The acidic loop beside a greasy helix: what one bacterial protein asks of a binder

The feature that stands out at this site is an aspartate. It sits on a loop of the target, a DUF2203 domain-containing protein from Bacteria, beside helices lined with leucine, isoleucine, valine and methionine. A binder has to satisfy an exposed negative charge and a greasy surface at once. Everything said here about binding comes from computed structures and predictions, not from laboratory measurements.

The target's sequence: MGSSQQFSRLFTVNEANDLLPELRPLVQRVFHHLEGLRAKSETVIRGERLSPDSPELMKRLQEDTAIARMILEVKGLVEEINSYGCVCKGIEEGLIDFPCLLGDEIIFLCWRYDEESVAHWHRIEDGFAGRKALLEADDDSGGNVSYH

The starting binder, a minibinder of 83 residues: MTEKQEKVEEFIYKIYRFQRRKIRRRNGDDNDEAERSIFIIFLIMFFLFKEDPNMDPEEFVDLIYQFGPDDEDLEDFIEELLE

The two are predicted to dock like this:
């Protein structure tokens, strides 16, 4: 039945870069709600005098209507990002991976939301920490993949 | 809450504790930002489980990979728990 790493879409560098105007606002909205979650959680922690390590604090925060709304917004935004066929990983860091075919290997083109363009890649097992620059134009994955 | 749901909740807490211990071993003094980030991620995950408590473990692992850190040690720990 094939590989366990099946992706709905494979990208060239140009296709990934074409999505950035759509993706950047979505990631920024995620950050807005994460900041709200952080601020509201701190207010509840201070007002309730509960330990941050307490399971009761988690349950208390889950009952807060504003927290619930912000979590549902984040969930919907992440689902929208993923609906383009890219992979949202490390959401607080704004990391988006784009599956790409390099030769006969699937790799990830890698973008952090504050970067101007998709300019890095990594093997799936190496993660963001092992990413490499897309410096070799002659064999650039963006234009050299016959995806058609 | 059913016995299956309680086991999934404990599974989530085991992962949370693993991540917190890993952060504390790494940084000692200046962990506050990393610990707050992990707390928020797991607040989201506990809420989403509460909203869909019939979620099976594979669906929840997918949420962990979407929201959690890109971390091989975490993947290894999760696979060990699922044995």
């Amino acid at each position: 039945m094939g590989s366990s790493q099946q992706f709905s879409r494979l990208f060239t560098v140009n296709e990934a870069n074409d999505l950035l105007p759509e993706l950047r606002p979505l990631v920024q909205r995620v950050f807005h709600h994460l900041e709200g979650l952080r601020a509201k959680s701190e207010t509840v922690i201070r007002g309730e005098r509960l330990s941050p390590d307490s399971p009761e604090l988690m349950k208390r925060l889950q009952e807060d209507t504003a927290i619930a709304r912000m979590i549902l917004e984040v969930k919907g935004l992440v689902e929208e990002i993923n609906s383009y066929g890219c992979v949202c990983k490390g959401i607080e860091e704004g990391l988006i991976d784009f599956p790409c075919l390099l030769g006969d290997e699937i790799i990830f083109l890698c973008w952090r939301y504050d970067e101007e363009s998709v300019a890095h890649w990594h093997r799936i097992e190496d993660g963001f920490a092992g990413r490499k620059a897309l410096l070799e134009a002659d064999d650039d994955s963006g234009g050299n993949v016959s995806y058609h | 809450m059913t016995e299956k749901q309680e086991k999934v909740e404990e599974f989530i807490y085991k992962i949370y504790r693993f991540q917190r211990r890993k952060i504390r071993r790494r940084n000692g003094d200046d962990n506050d930002e990393a610990e707050r980030s992990i707390f928020i991620i797991f607040l989201i995950m506990f809420f989403l489980f509460k909203e869909d408590p019939n979620m099976d473990p594979e669906e929840f692992v997918d949420l962990i990979y979407q929201f959690g850190p890109d971390d091989e040690d975490l993947e290894d720990f999760i696979e060990e728990l699922l044995e």

The aspartate is the target's D53. In the starting model, the binder's R20 and R24, on helix 1, both form salt bridges with it. Helix 2 of the binder does most of the greasy work: F39, L43, I44, F46, F47 and L48 lie against target residues such as L37, M58, L61, I71 and L72. Helix 3 adds F67 and Q66 near the target's V74 and V78. Each variant below is compared with the reference, meaning the best design so far, and replaces it only if it is predicted to be better.

Start on helix 3, where the binder's F67 packs against the target's V74 and V78. Is there any predicted binding penalty from F67A? Yes, a penalty, and the reference stays. A67 only grazes the target's G90, I91, E92 and E93, and the contact with both valines is gone. Alanine is probably too small to fill the space the ring occupied.

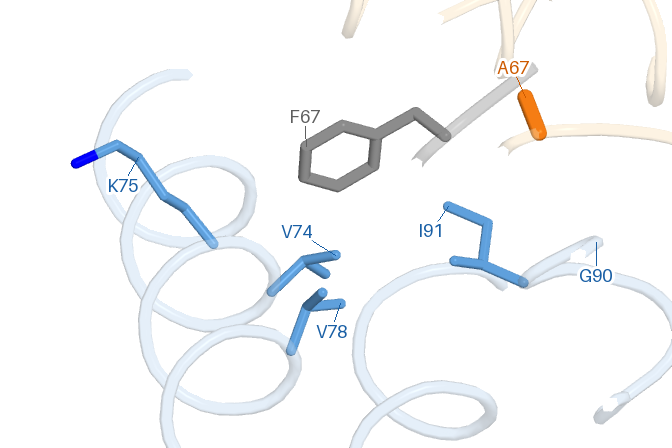
F67A on the binder, with the old side chain in gray, the new one in orange and the target's V74, K75, V78, G90 and I91 in blue. Each close-up shows one of several predicted models, with close polar atoms joined by dashes; only those that persist from model to model count as bonds in the text.

The next variant carries two replacements, Y13L on helix 1 and L48F on helix 2. Y13 rests on the target's P55, and L48 on the target's I71 and K75. Would the pair make the binder better? Probably not; it looks much worse, so the reference is unchanged. L13 has no steady contact with the target, while F48 still reaches I71 and K75. The lost tyrosine contact may contribute, but the two replacements came together and neither can be blamed alone.

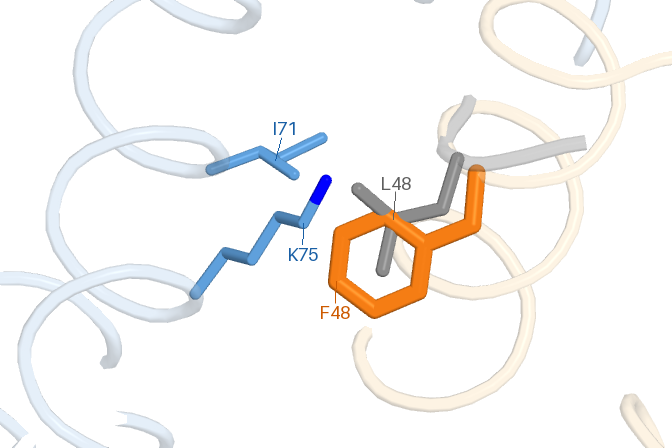
L48F on the binder, beside the target's I71 and K75.

E33, on helix 2, lies close to the target's R38 but makes only slight contact. Pick the right word for the predicted binding of the E33W variant: stronger or weaker? Weaker, and the reference holds. W33 does pack against R38, so it gains contact. What it gives up is a negative charge near a positive one, which is a likely reason for the loss.

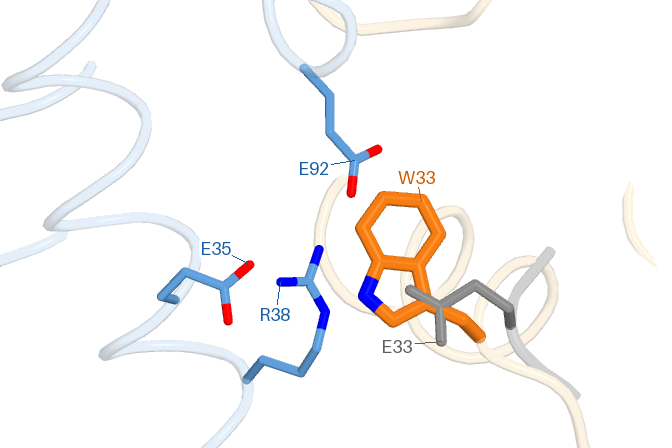
E33W on the binder, near the target's E35, R38 and E92.

Now Y13E and S37K together. Y13 touches the target's P55, and S37, on helix 2, hydrogen-bonds to the target's E92. How would this pair change the binder's engagement with the target? It is predicted to weaken it, and the reference stays. E13 finds no steady partner. K37 lies against E92, but the hydrogen bond is gone, as is one from the binder's D70 to the backbone of the target's F128. Those losses may outweigh new contacts from I12 and Y16, though the variant can't separate the two replacements.

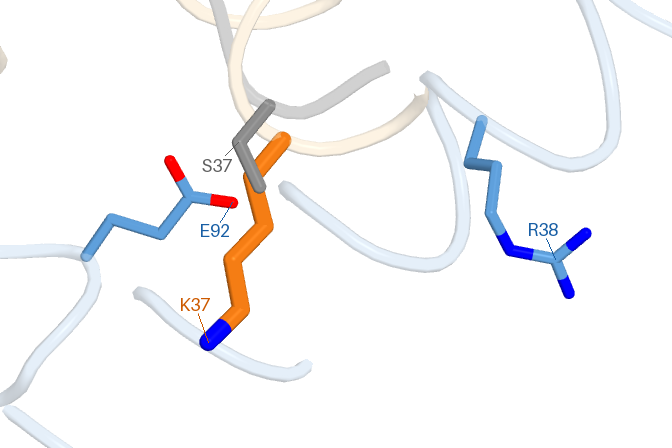
S37K on the binder, facing the target's R38 and E92.

K50, on helix 2, makes only glancing contact with the target's Q62 and E63. Does K50A help or hurt? Neither, by prediction: the two designs come out about equal, and the reference is kept. A50 still grazes Q62. With so little contact to lose, a small effect is unsurprising.

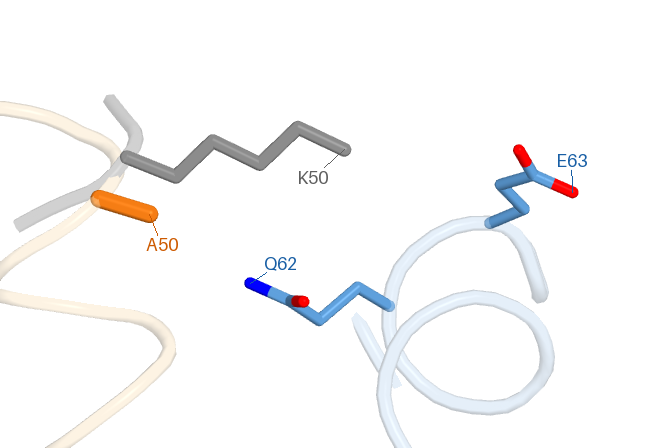
K50A on the binder, close to the target's Q62 and E63.

Back on helix 1, Y16 packs against the target's M58, and R20 holds its salt bridge with D53. Is there any predicted penalty from Y16L plus R20D? Yes, a large one, and the reference remains. The model can no longer place this variant reliably on the site, so its contacts can't be read. Setting one aspartate near another would be expected to repel, but Y16L may share the blame.

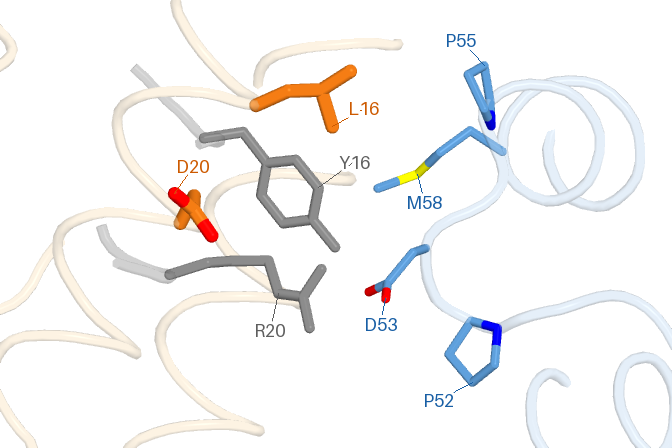
Y16L and R20D, laid onto the earlier design's pose, near the target's P52, D53, P55 and M58.

The same arginine changes again in R20N, this time alongside Q66L on helix 3, where Q66 packs against the target's V78. Would these replacements make the binder better? Probably not; it looks much worse, and the reference carries on. Again there is no trustworthy placement to inspect. Asparagine has no charge to offer D53, which may matter, but the effect of Q66L is not separated from it.

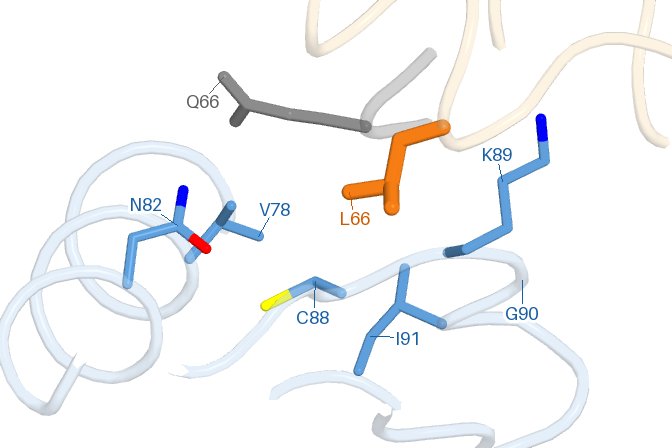
Q66L on the binder, near the target's V78, N82, C88, K89, G90 and I91.

R20K tests position 20 alone, with the salt bridge to the target's D53 at stake. Pick the right word for its predicted binding: stronger or weaker? Stronger, so K20 is carried forward in the new reference. Lysine keeps the positive charge and the salt bridge. That explains why the swap is tolerated, but the contacts don't show why it should be better than arginine.

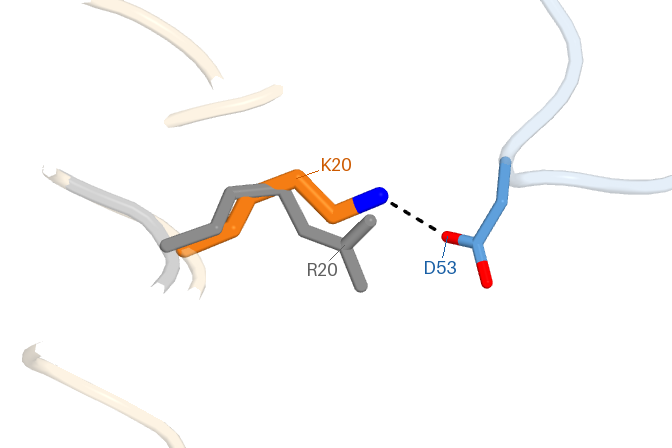
R20K on the binder, opposite the target's D53.

F47, on helix 2, sits among the target's Q62, A68, I71 and L72. How would F47K change the binder's engagement with the target? It is predicted to weaken it, and the reference with K20 stays. K47 gains a hydrogen bond to the backbone of Q62 and keeps touching A68 and I71, but contact with L72 goes. Some of helix 3's contacts are lost too, including Q66's hydrogen bond to the target's N82. A charged side chain is probably a poor match for such a greasy patch.

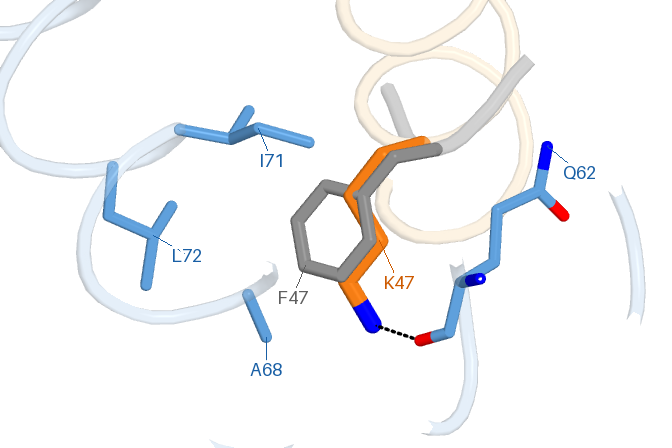
F47K on the binder, among the target's Q62, A68, I71 and L72.

Next door, L48 packs against the target's I71 and K75. Does L48V help or hurt? It hurts, by prediction, and the reference is unchanged. V48 still meets K75 but no longer I71, plausibly because valine is shorter than leucine.

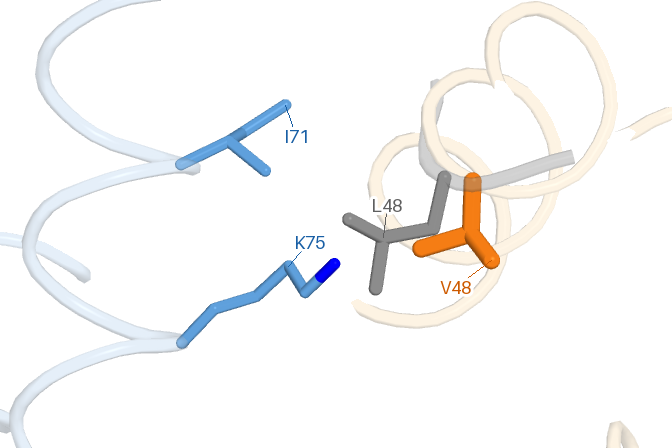
L48V on the binder, beside the target's I71 and K75.

Two phenylalanines now shrink together, in F47V and F67L. F47 touches the target's Q62, A68, I71 and L72, while F67 packs against V74, V78 and I91. Is there any predicted binding penalty? None; it's a bonus, and both replacements join K20 in the new reference. V47 keeps Q62, A68 and I71. L67 no longer packs on the valines, but its backbone hydrogen-bonds with the backbone of the target's E92. Elsewhere, the binder's F39 now reaches D53 and its F46 reaches Q62. Smaller greasy side chains may simply fit better here, though the contacts don't settle it, nor do they show which replacement matters more.

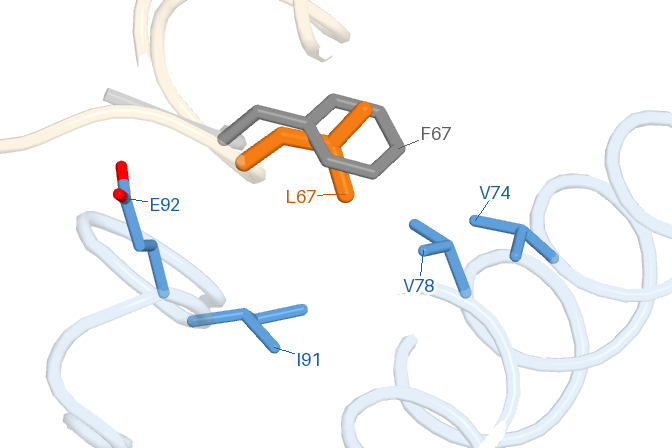
F67L on the binder, near the target's V74, V78, I91 and E92.

F42G on helix 2 comes with P69A, in a loop. F42 only skims the target's M58, and P69 only skims E92 and E93. Would this pair make the binder better? Probably not; it looks much worse, and the reference stays. G42 still skims M58, and A69 has no steady contact. The binder's E75 also loses its salt bridge with the target's K89. Glycine tends to loosen helices, which may hurt more than any lost touch, but P69A could contribute.

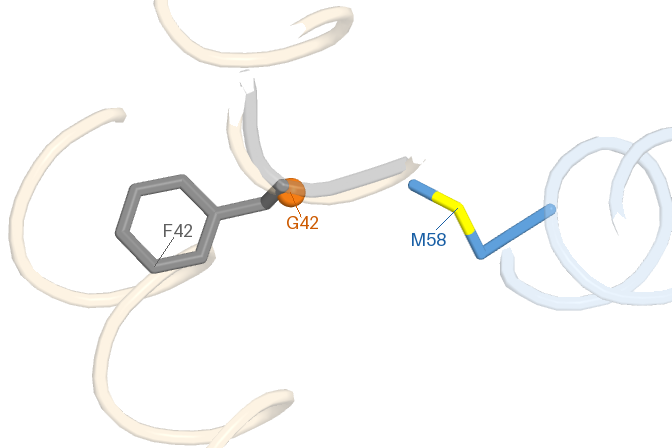
F42G on the binder, close to the target's M58.

L43, on helix 2, packs against the target's M58, L61 and Q62. Pick the right word for the L43N variant's predicted binding: stronger or weaker? Much weaker, so the reference holds. N43 keeps only L61. This replacement stands alone, and a polar side chain is likely a poor substitute for leucine against these greasy neighbors.

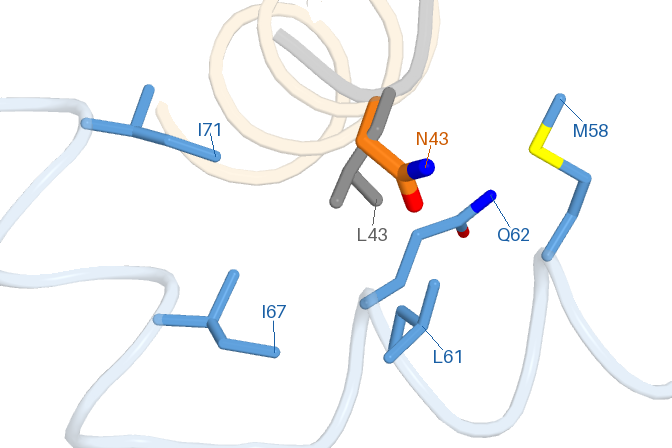
L43N on the binder, facing the target's M58, L61, Q62, I67 and I71.

F46N also arrives with P69A. F46 packs against the target's M58 and Q62, and P69 again only brushes E92 and E93. How would the pair change the binder's engagement with the target? It is predicted to weaken it greatly, and the reference stays. N46 still touches both of its neighbors, but S37 loses its hydrogen bond to E92 and Y16 its contact with M58. Swapping an aromatic ring for a polar group is a plausible cause, with P69A again unseparated.

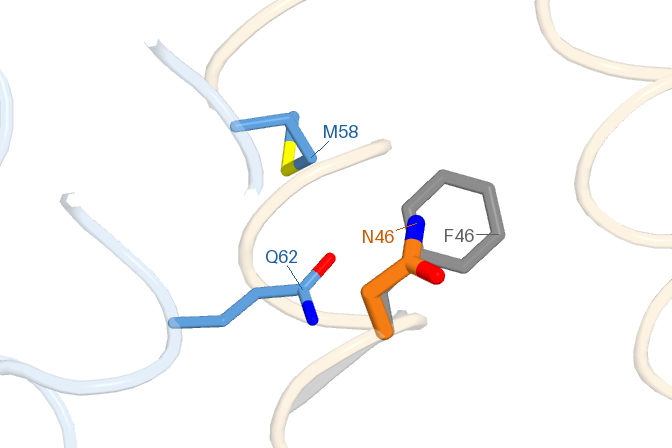
F46N on the binder, beside the target's M58 and Q62.

S37 hydrogen-bonds to the target's E92, so does S37R help or hurt? Neither, by prediction; the two are about equal, and the reference is retained. R37 forms a salt bridge with E92, as opposite charges should. Meanwhile L67 loses its backbone hydrogen bond with E92, and Q66 its packing on V78. Gains and losses may roughly cancel.

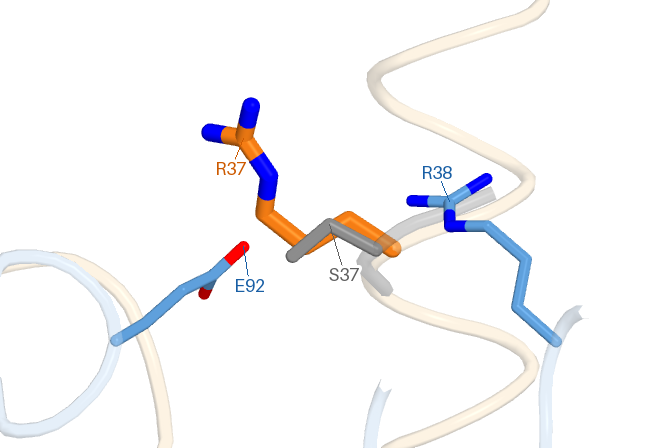
S37R on the binder, near the target's R38 and E92.

V47Y and L48F put two rings side by side on helix 2. V47 touches the target's Q62, A68 and I71, and L48 touches I71 and K75. Is there any predicted penalty? Yes, and the reference is not replaced. Y47 and F48 both reach L72, yet Y16 loses M58 and F39 loses D53. The added bulk may disturb the fit nearby, though the pair can't be split.

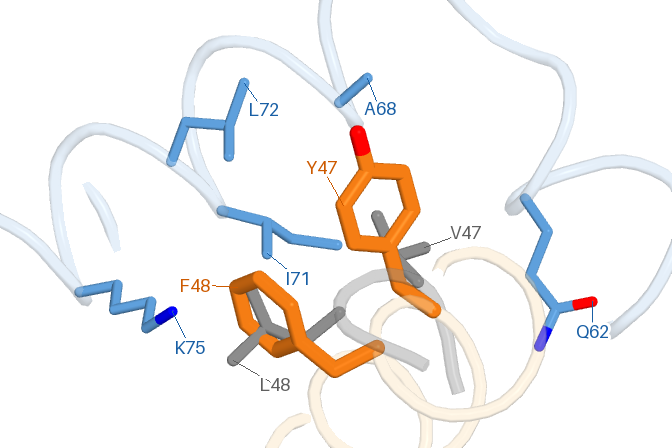
V47Y and L48F on the binder, among the target's Q62, A68, I71, L72 and K75.

The best design therefore carries R20K, F47V and F67L, and is predicted to be far better than the start.

The final binder: MTEKQEKVEEFIYKIYRFQKRKIRRRNGDDNDEAERSIFIIFLIMFVLFKEDPNMDPEEFVDLIYQLGPDDEDLEDFIEELLE

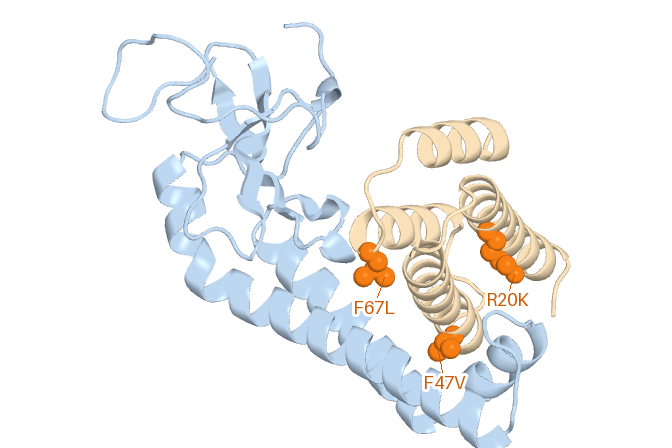
The whole final complex, with the target in pale blue, the binder in pale orange and the side chains that differ from the start as orange spheres.

What does this target want from a binder? The predictions favor a greasy helix 2 laid against the target's helices. Position 43 gives the clearest lesson: leucine is favored there, and asparagine is predicted to be much worse. Position 48 favors leucine over the shorter valine. Phenylalanine there appeared only in losing pairs, so its own effect is unknown. Position 47 favors a greasy side chain over lysine, and valine serves in the best design. Phenylalanine at 46 looks worth keeping, with the caution that its polar replacement was tested only beside P69A.

Around that core, charge should match charge. Position 20 favors a positive side chain facing the target's D53, lysine over arginine. The neutral and negative choices both came in much weaker pairs. Glutamate at 33 is favored over tryptophan near the target's R38. At 37, serine and arginine look interchangeable opposite E92.

On helix 3, position 67 favors something larger than alanine, and leucine works in the best design, though it arrived together with V47. The things to avoid are polar or charged groups in the greasy center, side chains cut too short to reach their neighbors, and, more tentatively, glycine within helix 2. More contact alone is no guide: W33 gained some and was still predicted to bind less well.